Scientist: This site sets greasy side chains right beside acidic ones, so a binder has to cover nonpolar surface while accommodating charge. The target is a PTS EIIA type-4 domain-containing protein from Lactobacillaceae.

Its sequence is: MVKIIISGHGEISTGIMSAVKMIFGENEDVVAVPFTKGEGLEDIKKHYGEVLKKYPAGSQFLFLVDLFGGSPYNAAIQLAYGNKNIDIVTGVNLPMVLEALGMAQVSSLDEIIEHLKETNLESFKVFSEQTKKLAGKEDNEEDDLL

The starting minibinder, of 86 residues, is: SEISEVVAALARRAGLPEKSAREYTEEDLKRVYRQDRAAVDDFFASLARVNPPFRPIAGLYRQSGNSKRKPRHVFELGVKLIHKLA

Predicted starting complex, target first:
């Protein structure tokens, strides 16, 4: 089982958590750890440590953070380095968190991360590009589900 | 178990052979979905009601909306969790 930690500057993590609660209800597999004004790298690293303490040794964690190279990222690196039970994905958004939670009970850390790459690509859409696809192609409606 | 009862109710509604919860597959869900989407809607809602770990999967199912392709991934996740917990 994988635990999800959302972090980022300001209210990014708490804002995403609010949306998760709206869509999925309360979930014990996800926690928000904001990085707020006046905090430094050591403050957020301490907050991460407080979260990790709640779970048994050998528990798996996926950090979903806002910016590559930011303090939420750099603090998470210090926990993940040399530890196969911890990994980090940057550029967090609501689709990533929803998908990770859907997989958390039944998928490995690596399986979740591979799937999130696809989720990130699919969630980024440009209206004008979708209009061009409709004008030029119709075959993307074929679905082996039916 | 409560999960097994929900699975059995889907199977009866869909006319599938009665078997243990661990023997139903993603293909079984696809077949039911093609014939009776409402049965699958009720199935995921019932799973989430009786077993909180199903809430994210049921949420992804609802979010897939009108897209025929999205239920496929969700069906795989649902079957994996049924087999794990049943």
């Amino acid at each position: 089982m994988v635990k999800i930690i959302i972090s980022g500057h300001g209210e990014i993590s708490t804002g995403i958590m609010s949306a998760v609660k709206m869509i999925f209800g309360e979930n014990e597999d996800v926690v928000a750890v904001p990085f707020t004004k006046g905090e430094g790298l050591e403050d957020i690293k301490k907050h991460y440590g407080e979260v990790l303490k709640k779970y048994p040794a050998g528990s798996q964690f996926l950090f979903l953070v806002d910016l590559f190279g930011g303090s939420p990222y750099n603090a998470a690196i210090q926990l993940a380095y040399g530890n196969k039970n911890i990994d980090i994905v940057t550029g967090v958004n609501l689709p990533m968190v929803l998908e990770a939670l859907g997989m958390a009970q039944v998928s490995s850390l690596d399986e979740i991360i591979e799937h999130l790459k696809e989720t990130n690509l699919e969630s980024f859409k440009v209206f004008s590009e979708q209009t061009k696809k409709l004008a030029g192609k119709e075959d993307n409606e074929e679905d082996d589900l039916l | 178990s409560e999960i097994s009862e929900v699975v059995a109710a889907l199977a009866r509604r869909a006319g599938l052979p009665e078997k243990s919860a661990r023997e139903y597959t993603e293909e079984d869900l696809k077949r039911v979905y093609r014939q009776d989407r409402a049965a699958v809607d009720d199935f995921f809602a019932s799973l989430a009601r009786v077993n909180p770990p199903f809430r994210p999967i049921a949420g992804l199912y609802r979010q897939s909306g009108n897209s025929k392709r999205k239920p496929r991934h969700v069906f795989e996740l649902g079957v994996k969790l049924i087999h794990k917990l049943a």

Colleague: Every structure and outcome here is computed, with no experimental confirmation. Each step is compared with the parent sequence, the best design so far, and mutations are always in the binder.

Scientist: The first step is P71->I, in helix 5, where proline rests against target L145. Does it weaken predicted binding?

Colleague: It strengthens it, in fact, and I71 is carried forward. Isoleucine lies against target L146, and binder R69 gains a salt bridge to target E122. A larger nonpolar side chain may suit the target's terminal leucines better.

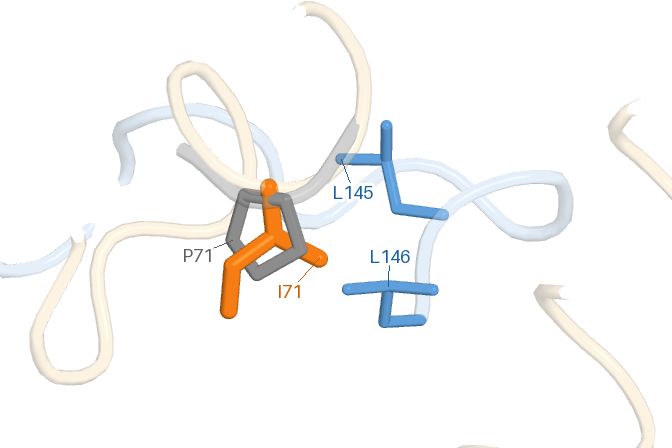
Close-up of P71->I, with the old side chain gray, the new one orange, and target L145 and L146 blue. Only one of the repeated predictions is pictured each time, with dashes for its possible hydrogen bonds; the description keeps to bonds found in a majority of the models.

Scientist: Next come R34->V, R55->W and G59->V. R34, in helix 2, meets target L146. In helix 4, R55 grazes target F24 and E26, and G59 grazes F24. Is this variant worth pursuing?

Colleague: No, it is predicted to bind worse. V34 keeps its contact, W55 covers target F24 and G25, and V59 meets target I23 and F24. However, binder L60 leaves F24, and binder R62 loses its hydrogen bond to the I23 backbone. Added bulk may displace helix 4.

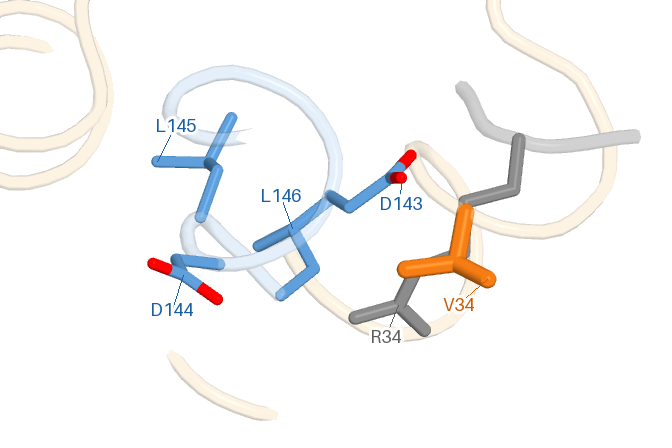
Close-up of R34->V with target D143 through L146.

Scientist: K80, in helix 5, leans on target V106. Does K80->R improve on the parent sequence?

Colleague: No, predicted binding is on a par, so lysine stays. Arginine keeps that contact, hydrogen-bonds to the V106 backbone and pairs with target E111. These polar gains may only repay the cost of shedding water.

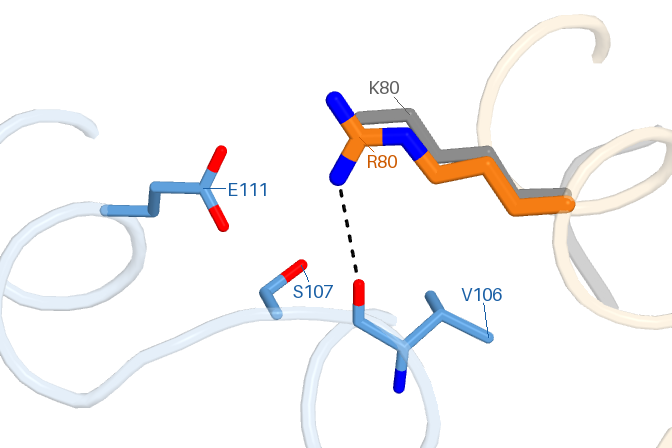
Close-up of K80->R with target V106, S107 and E111.

Scientist: Q63, in helix 4, sits against target I23. What happens to binding with Q63->L?

Colleague: It is predicted to rise, and L63 joins the parent sequence. Leucine only brushes target I23 and L98, so contacts don't explain the gain. It may favor the helix, or suit these nonpolar surroundings better than an amide does.

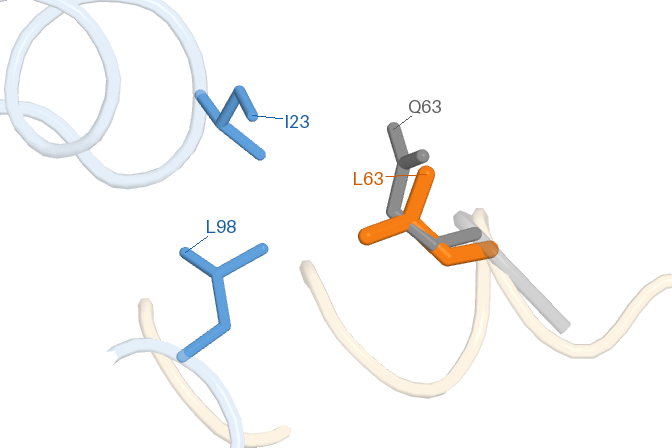
Close-up of Q63->L with target I23 and L98.

Scientist: L81, in helix 5, touches target V106. Does L81->R make a weaker binder?

Colleague: Yes, a weaker one in the prediction. Arginine contacts target Q105 and V106 and hydrogen-bonds to Q105, while binder R72 loses target L145. A charged group is probably a poorer neighbor for valine than leucine is.

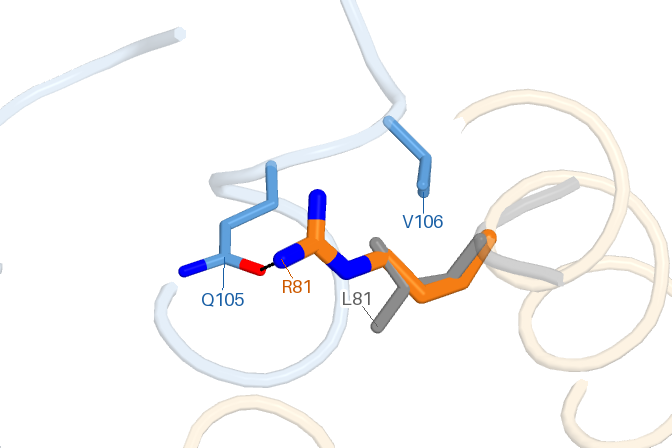
Close-up of L81->R with target Q105 and V106.

Scientist: R69, in helix 5, has that salt bridge to target E122. Is R69->K worth pursuing?

Colleague: Not for binding, which is modelled as unchanged, so R69 stays. Lysine pairs with both target E118 and E122, but sharing one positive charge between two acids seems to add nothing.

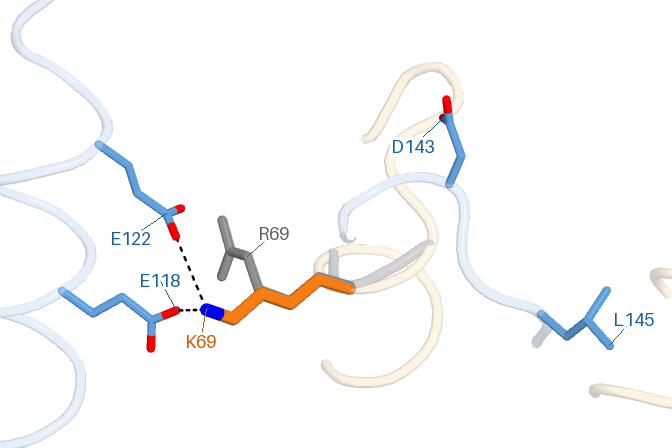
Close-up of R69->K with target E118, E122, D143 and L145.

Scientist: Binder Y24 lies in a loop, with no stable target contact. Does Y24->L improve binding?

Colleague: No, computed binding is level, and tyrosine remains. Leucine makes no lasting contact either, which probably explains it.

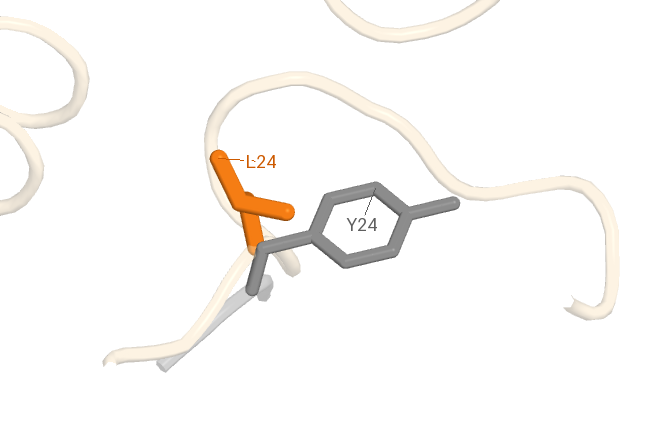
Close-up of Y24->L, with no target residue near enough to draw.

Scientist: What happens with R69->V, which removes the charge that pairs with target E122?

Colleague: Binding is expected to stay put, and the parent sequence stands. Valine has no settled partner, and binder H73 loses its hydrogen bond to target E99. Neither that bond nor the salt bridge appears essential.

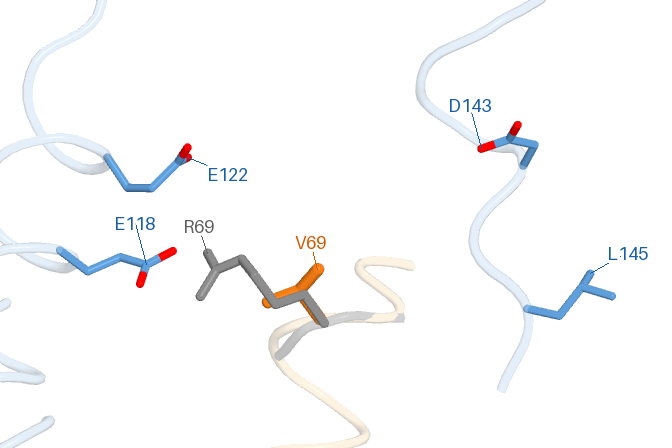
Close-up of R69->V with target E118, E122, D143 and L145.

Scientist: Now take L60->V, R62->L and F75->L. In helix 4, L60 nestles against target F24, L98 and E99, and R62 bonds to the target I23 backbone. F75, in helix 5, skims target L146. Is binding weaker?

Colleague: Yes, it is predicted to be far weaker. V60 only grazes its neighbors, L62 loses contact, and L75 still skims L146. Binder H73 also loses its hydrogen bonds to target E99 and H115. A loosened helix 4 is a plausible cause, though no single mutation can be blamed.

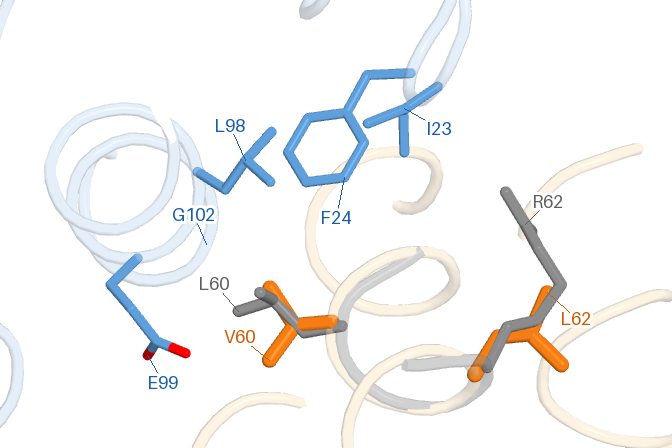
Close-up of L60->V and R62->L with target I23, F24, L98, E99 and G102.

Scientist: R72, in helix 5, lies along target L145. Is R72->Q worth taking up?

Colleague: Not for predicted binding, which is unchanged. Glutamine touches the same leucine, suggesting that this contact needs no charge.

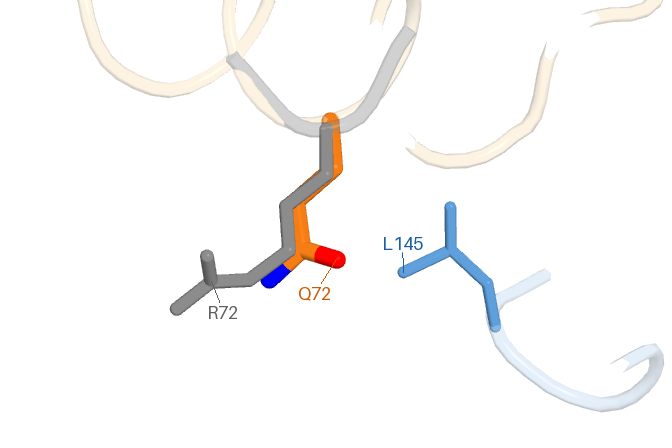
Close-up of R72->Q with target L145.

Scientist: Back in the binder loop that makes no firm contact, does Y24->F improve on the parent sequence?

Colleague: No, modelled binding is comparable, so tyrosine stays. Phenylalanine also remains off the target. Taken with the leucine variant, this suggests that neither hydroxyl nor ring matters to the interface.

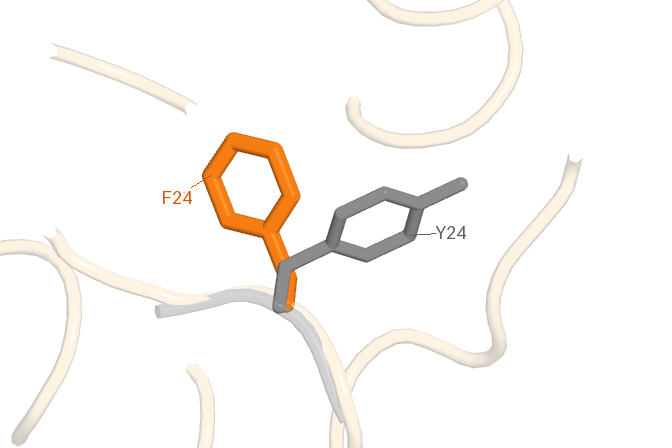
Close-up of Y24->F, with no target residue within drawing range.

Scientist: K84, in helix 5, hydrogen-bonds to the backbone of target Q105. What does K84->L do to binding?

Colleague: It goes down in the prediction. Leucine just brushes Q105, and its side chain cannot donate a hydrogen bond, which is the likely cost.

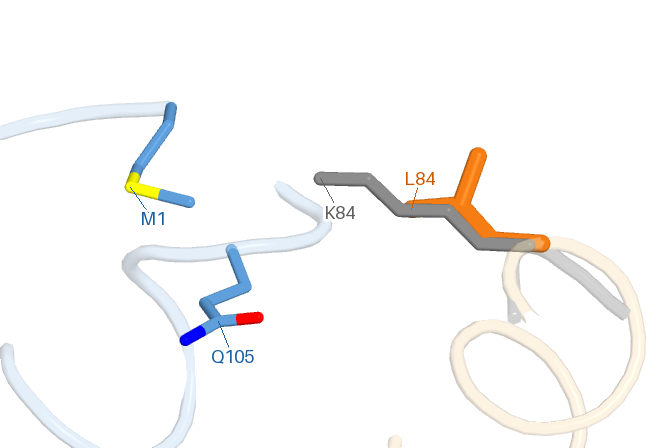
Close-up of K84->L with target M1 and Q105.

Scientist: This step combines D41->R, P53->K and R69->K. In the parent sequence, D41 in helix 3 and P53 in helix 4 have no persistent target contact, while R69 pairs with target E122. Is the result weaker?

Colleague: No, it is predicted to be stronger, and all three are carried forward. R41 stays off the target, K53 rests on target Q105, and K69 bridges target E118 and E122, while binder H73 loses its bond to target E99. R69->K alone is neutral, so the new Q105 contact or the added positive charge facing an acidic target may be helping, but neither is isolated.

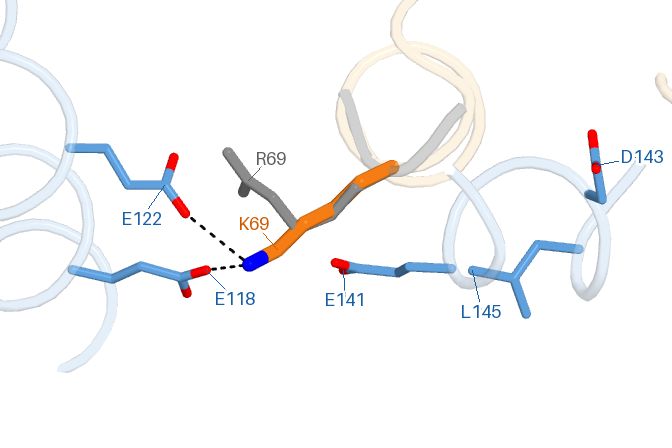
Close-up of R69->K with target E118, E122, E141, D143 and L145.

Scientist: Consider R55->G, K69->L and L77->Q. R55 grazes target F24 and E26, K69 pairs with target E118 and E122, and L77, in helix 5, covers target G102 and M103. Is this worth pursuing?

Colleague: No, it is predicted to bind far worse. G55 only skims F24, and L69 trades the salt bridges for contact with target L145. Q77 keeps M103 and hydrogen-bonds to target S107 but leaves G102, and binder L60 slips off target E99. A polar amide on a nonpolar patch may be costly, though the other mutations could share the blame.

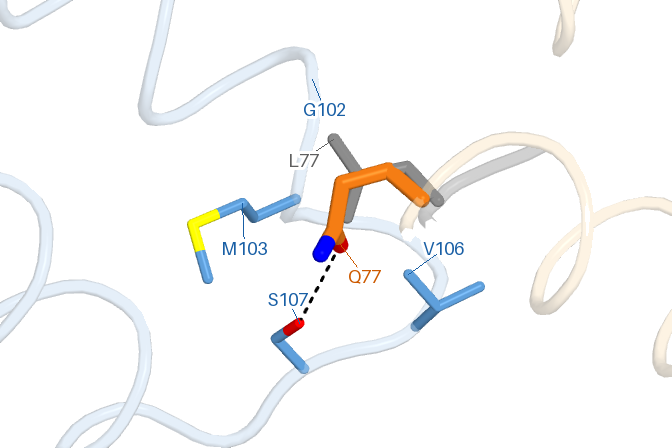
Close-up of L77->Q with target G102, M103, V106 and S107.

Scientist: L63 lightly touches target I23 and L98. Does L63->M improve binding?

Colleague: No, predicted binding is on a par, and leucine stays. Methionine settles against target L98, and binder R72 gains a salt bridge to target D144. Either nonpolar side chain seems to serve here.

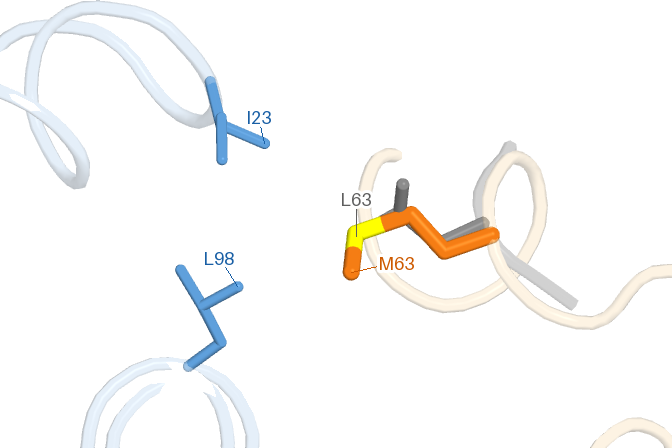
Close-up of L63->M with target I23 and L98.

Scientist: K68, in helix 5, lies against target D143 and L146. What happens with K68->N?

Colleague: Binding is expected to hold steady, so K68 remains. Asparagine keeps L146 and hydrogen-bonds to the backbone of target D144, apparently an even exchange.

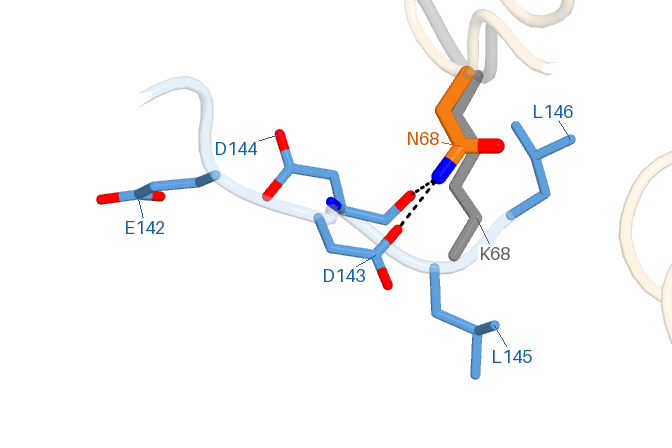
Close-up of K68->N with target E142 through L146.

Scientist: R55 has only glancing contact with target F24 and E26. Does R55->G by itself weaken binding?

Colleague: Yes, computed binding is weaker. Glycine makes no stable contact, although binder H73 regains its bond to target E99. Such light contacts hardly explain the drop, so glycine's flexibility may be destabilizing helix 4, or the lost charge may matter.

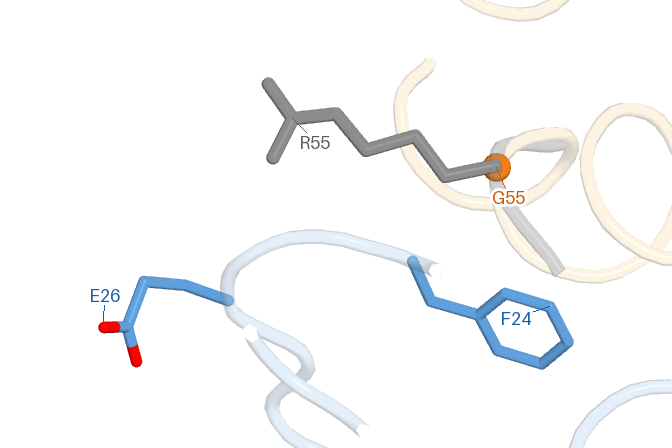
Close-up of R55->G with target F24 and E26.

Scientist: Take K30->M, L60->D and S67->K together. K30, in helix 2, touches target L146, L60 sits against target F24, L98 and E99, and S67 is in a loop without a regular partner. Is this variant worth pursuing?

Colleague: No, its predicted binding is far worse. M30 keeps L146 and K67 reaches target D143, but D60 gives up the packing and puts a negative charge beside E99. New links from binder R55 to the target E26 backbone and from binder K70 to E99 don't compensate. Lost packing and repulsion at position 60 are the likeliest causes, though that mutation isn't tested alone.

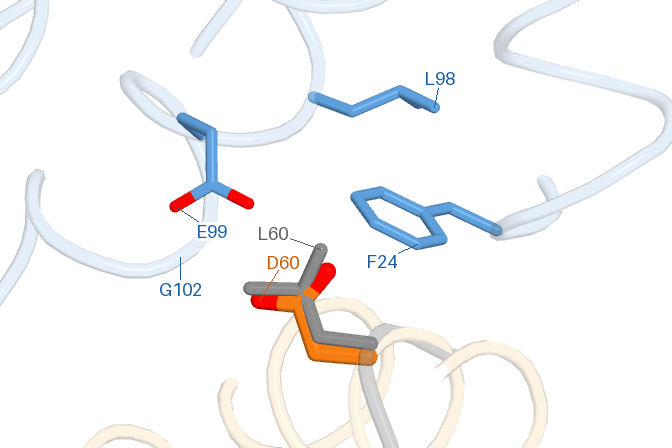
Close-up of L60->D with target F24, L98, E99 and G102.

Scientist: G59 just reaches target F24. Does G59->I improve on the parent sequence?

Colleague: No, modelled binding declines. Isoleucine presses on target I23 and F24, and binder R55 engages F24, but binder R62 loses its bond to the I23 backbone. The variant containing V59 loses that bond too, suggesting that a branched side chain here wedges the helix out of position.

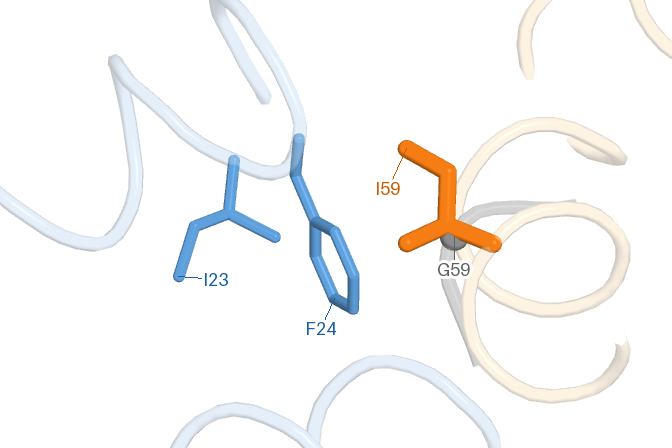
Close-up of G59->I with target I23 and F24.

Scientist: Which design ranks best overall?

Colleague: The one carrying D41->R, P53->K, Q63->L, R69->K and P71->I. It ranks far above the start, and its interface is predicted with confidence.

Its sequence is: SEISEVVAALARRAGLPEKSAREYTEEDLKRVYRQDRAAVRDFFASLARVNPKFRPIAGLYRLSGNSKKKIRHVFELGVKLIHKLA

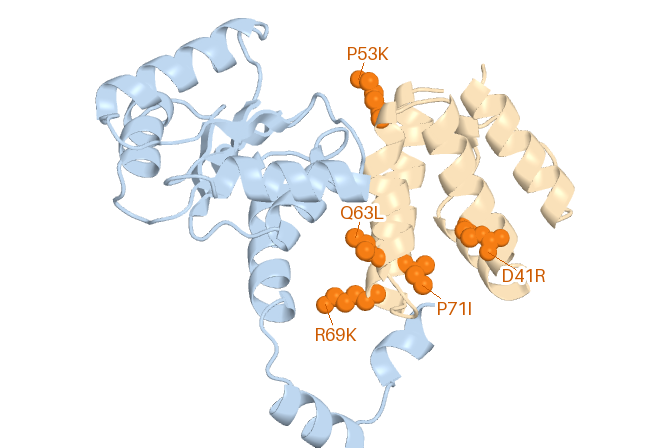
The whole final complex, with the target pale blue, the binder pale orange and side chains that differ from the start as orange spheres.

Scientist: So what does this target want from a binder?

Colleague: The predictions favor a nonpolar center on helices 4 and 5. Binder P56 and L60 cover the patch around target F24, L98 and L101, while binder L77 and L81 cover target G102, M103 and V106. Leucine is preferred to arginine at 81, and it looks preferable at 60 and 77, although that evidence comes from combined mutations. Binder position 63 does well with leucine or methionine. Isoleucine is favored at 71, where it joins binder K30, Y33 and R34 around target L146.

At the edges, the predictions favor hydrogen-bond donors that reach the target backbone, binder R62 to target I23 and binder K84 to target Q105. The best design also keeps binder H73 bonded to target H115. Added positive charge may help overall, but extra salt bridges from binder positions 69 and 80 bring no predicted gain by themselves.

In the binder, the predictions disfavor branched bulk at 59, glycine at 55, leucine in place of the donor at 84, and probably shorter, polar or charged replacements for the central leucines. A new contact is worth little here if it displaces one that already holds the helices against the target.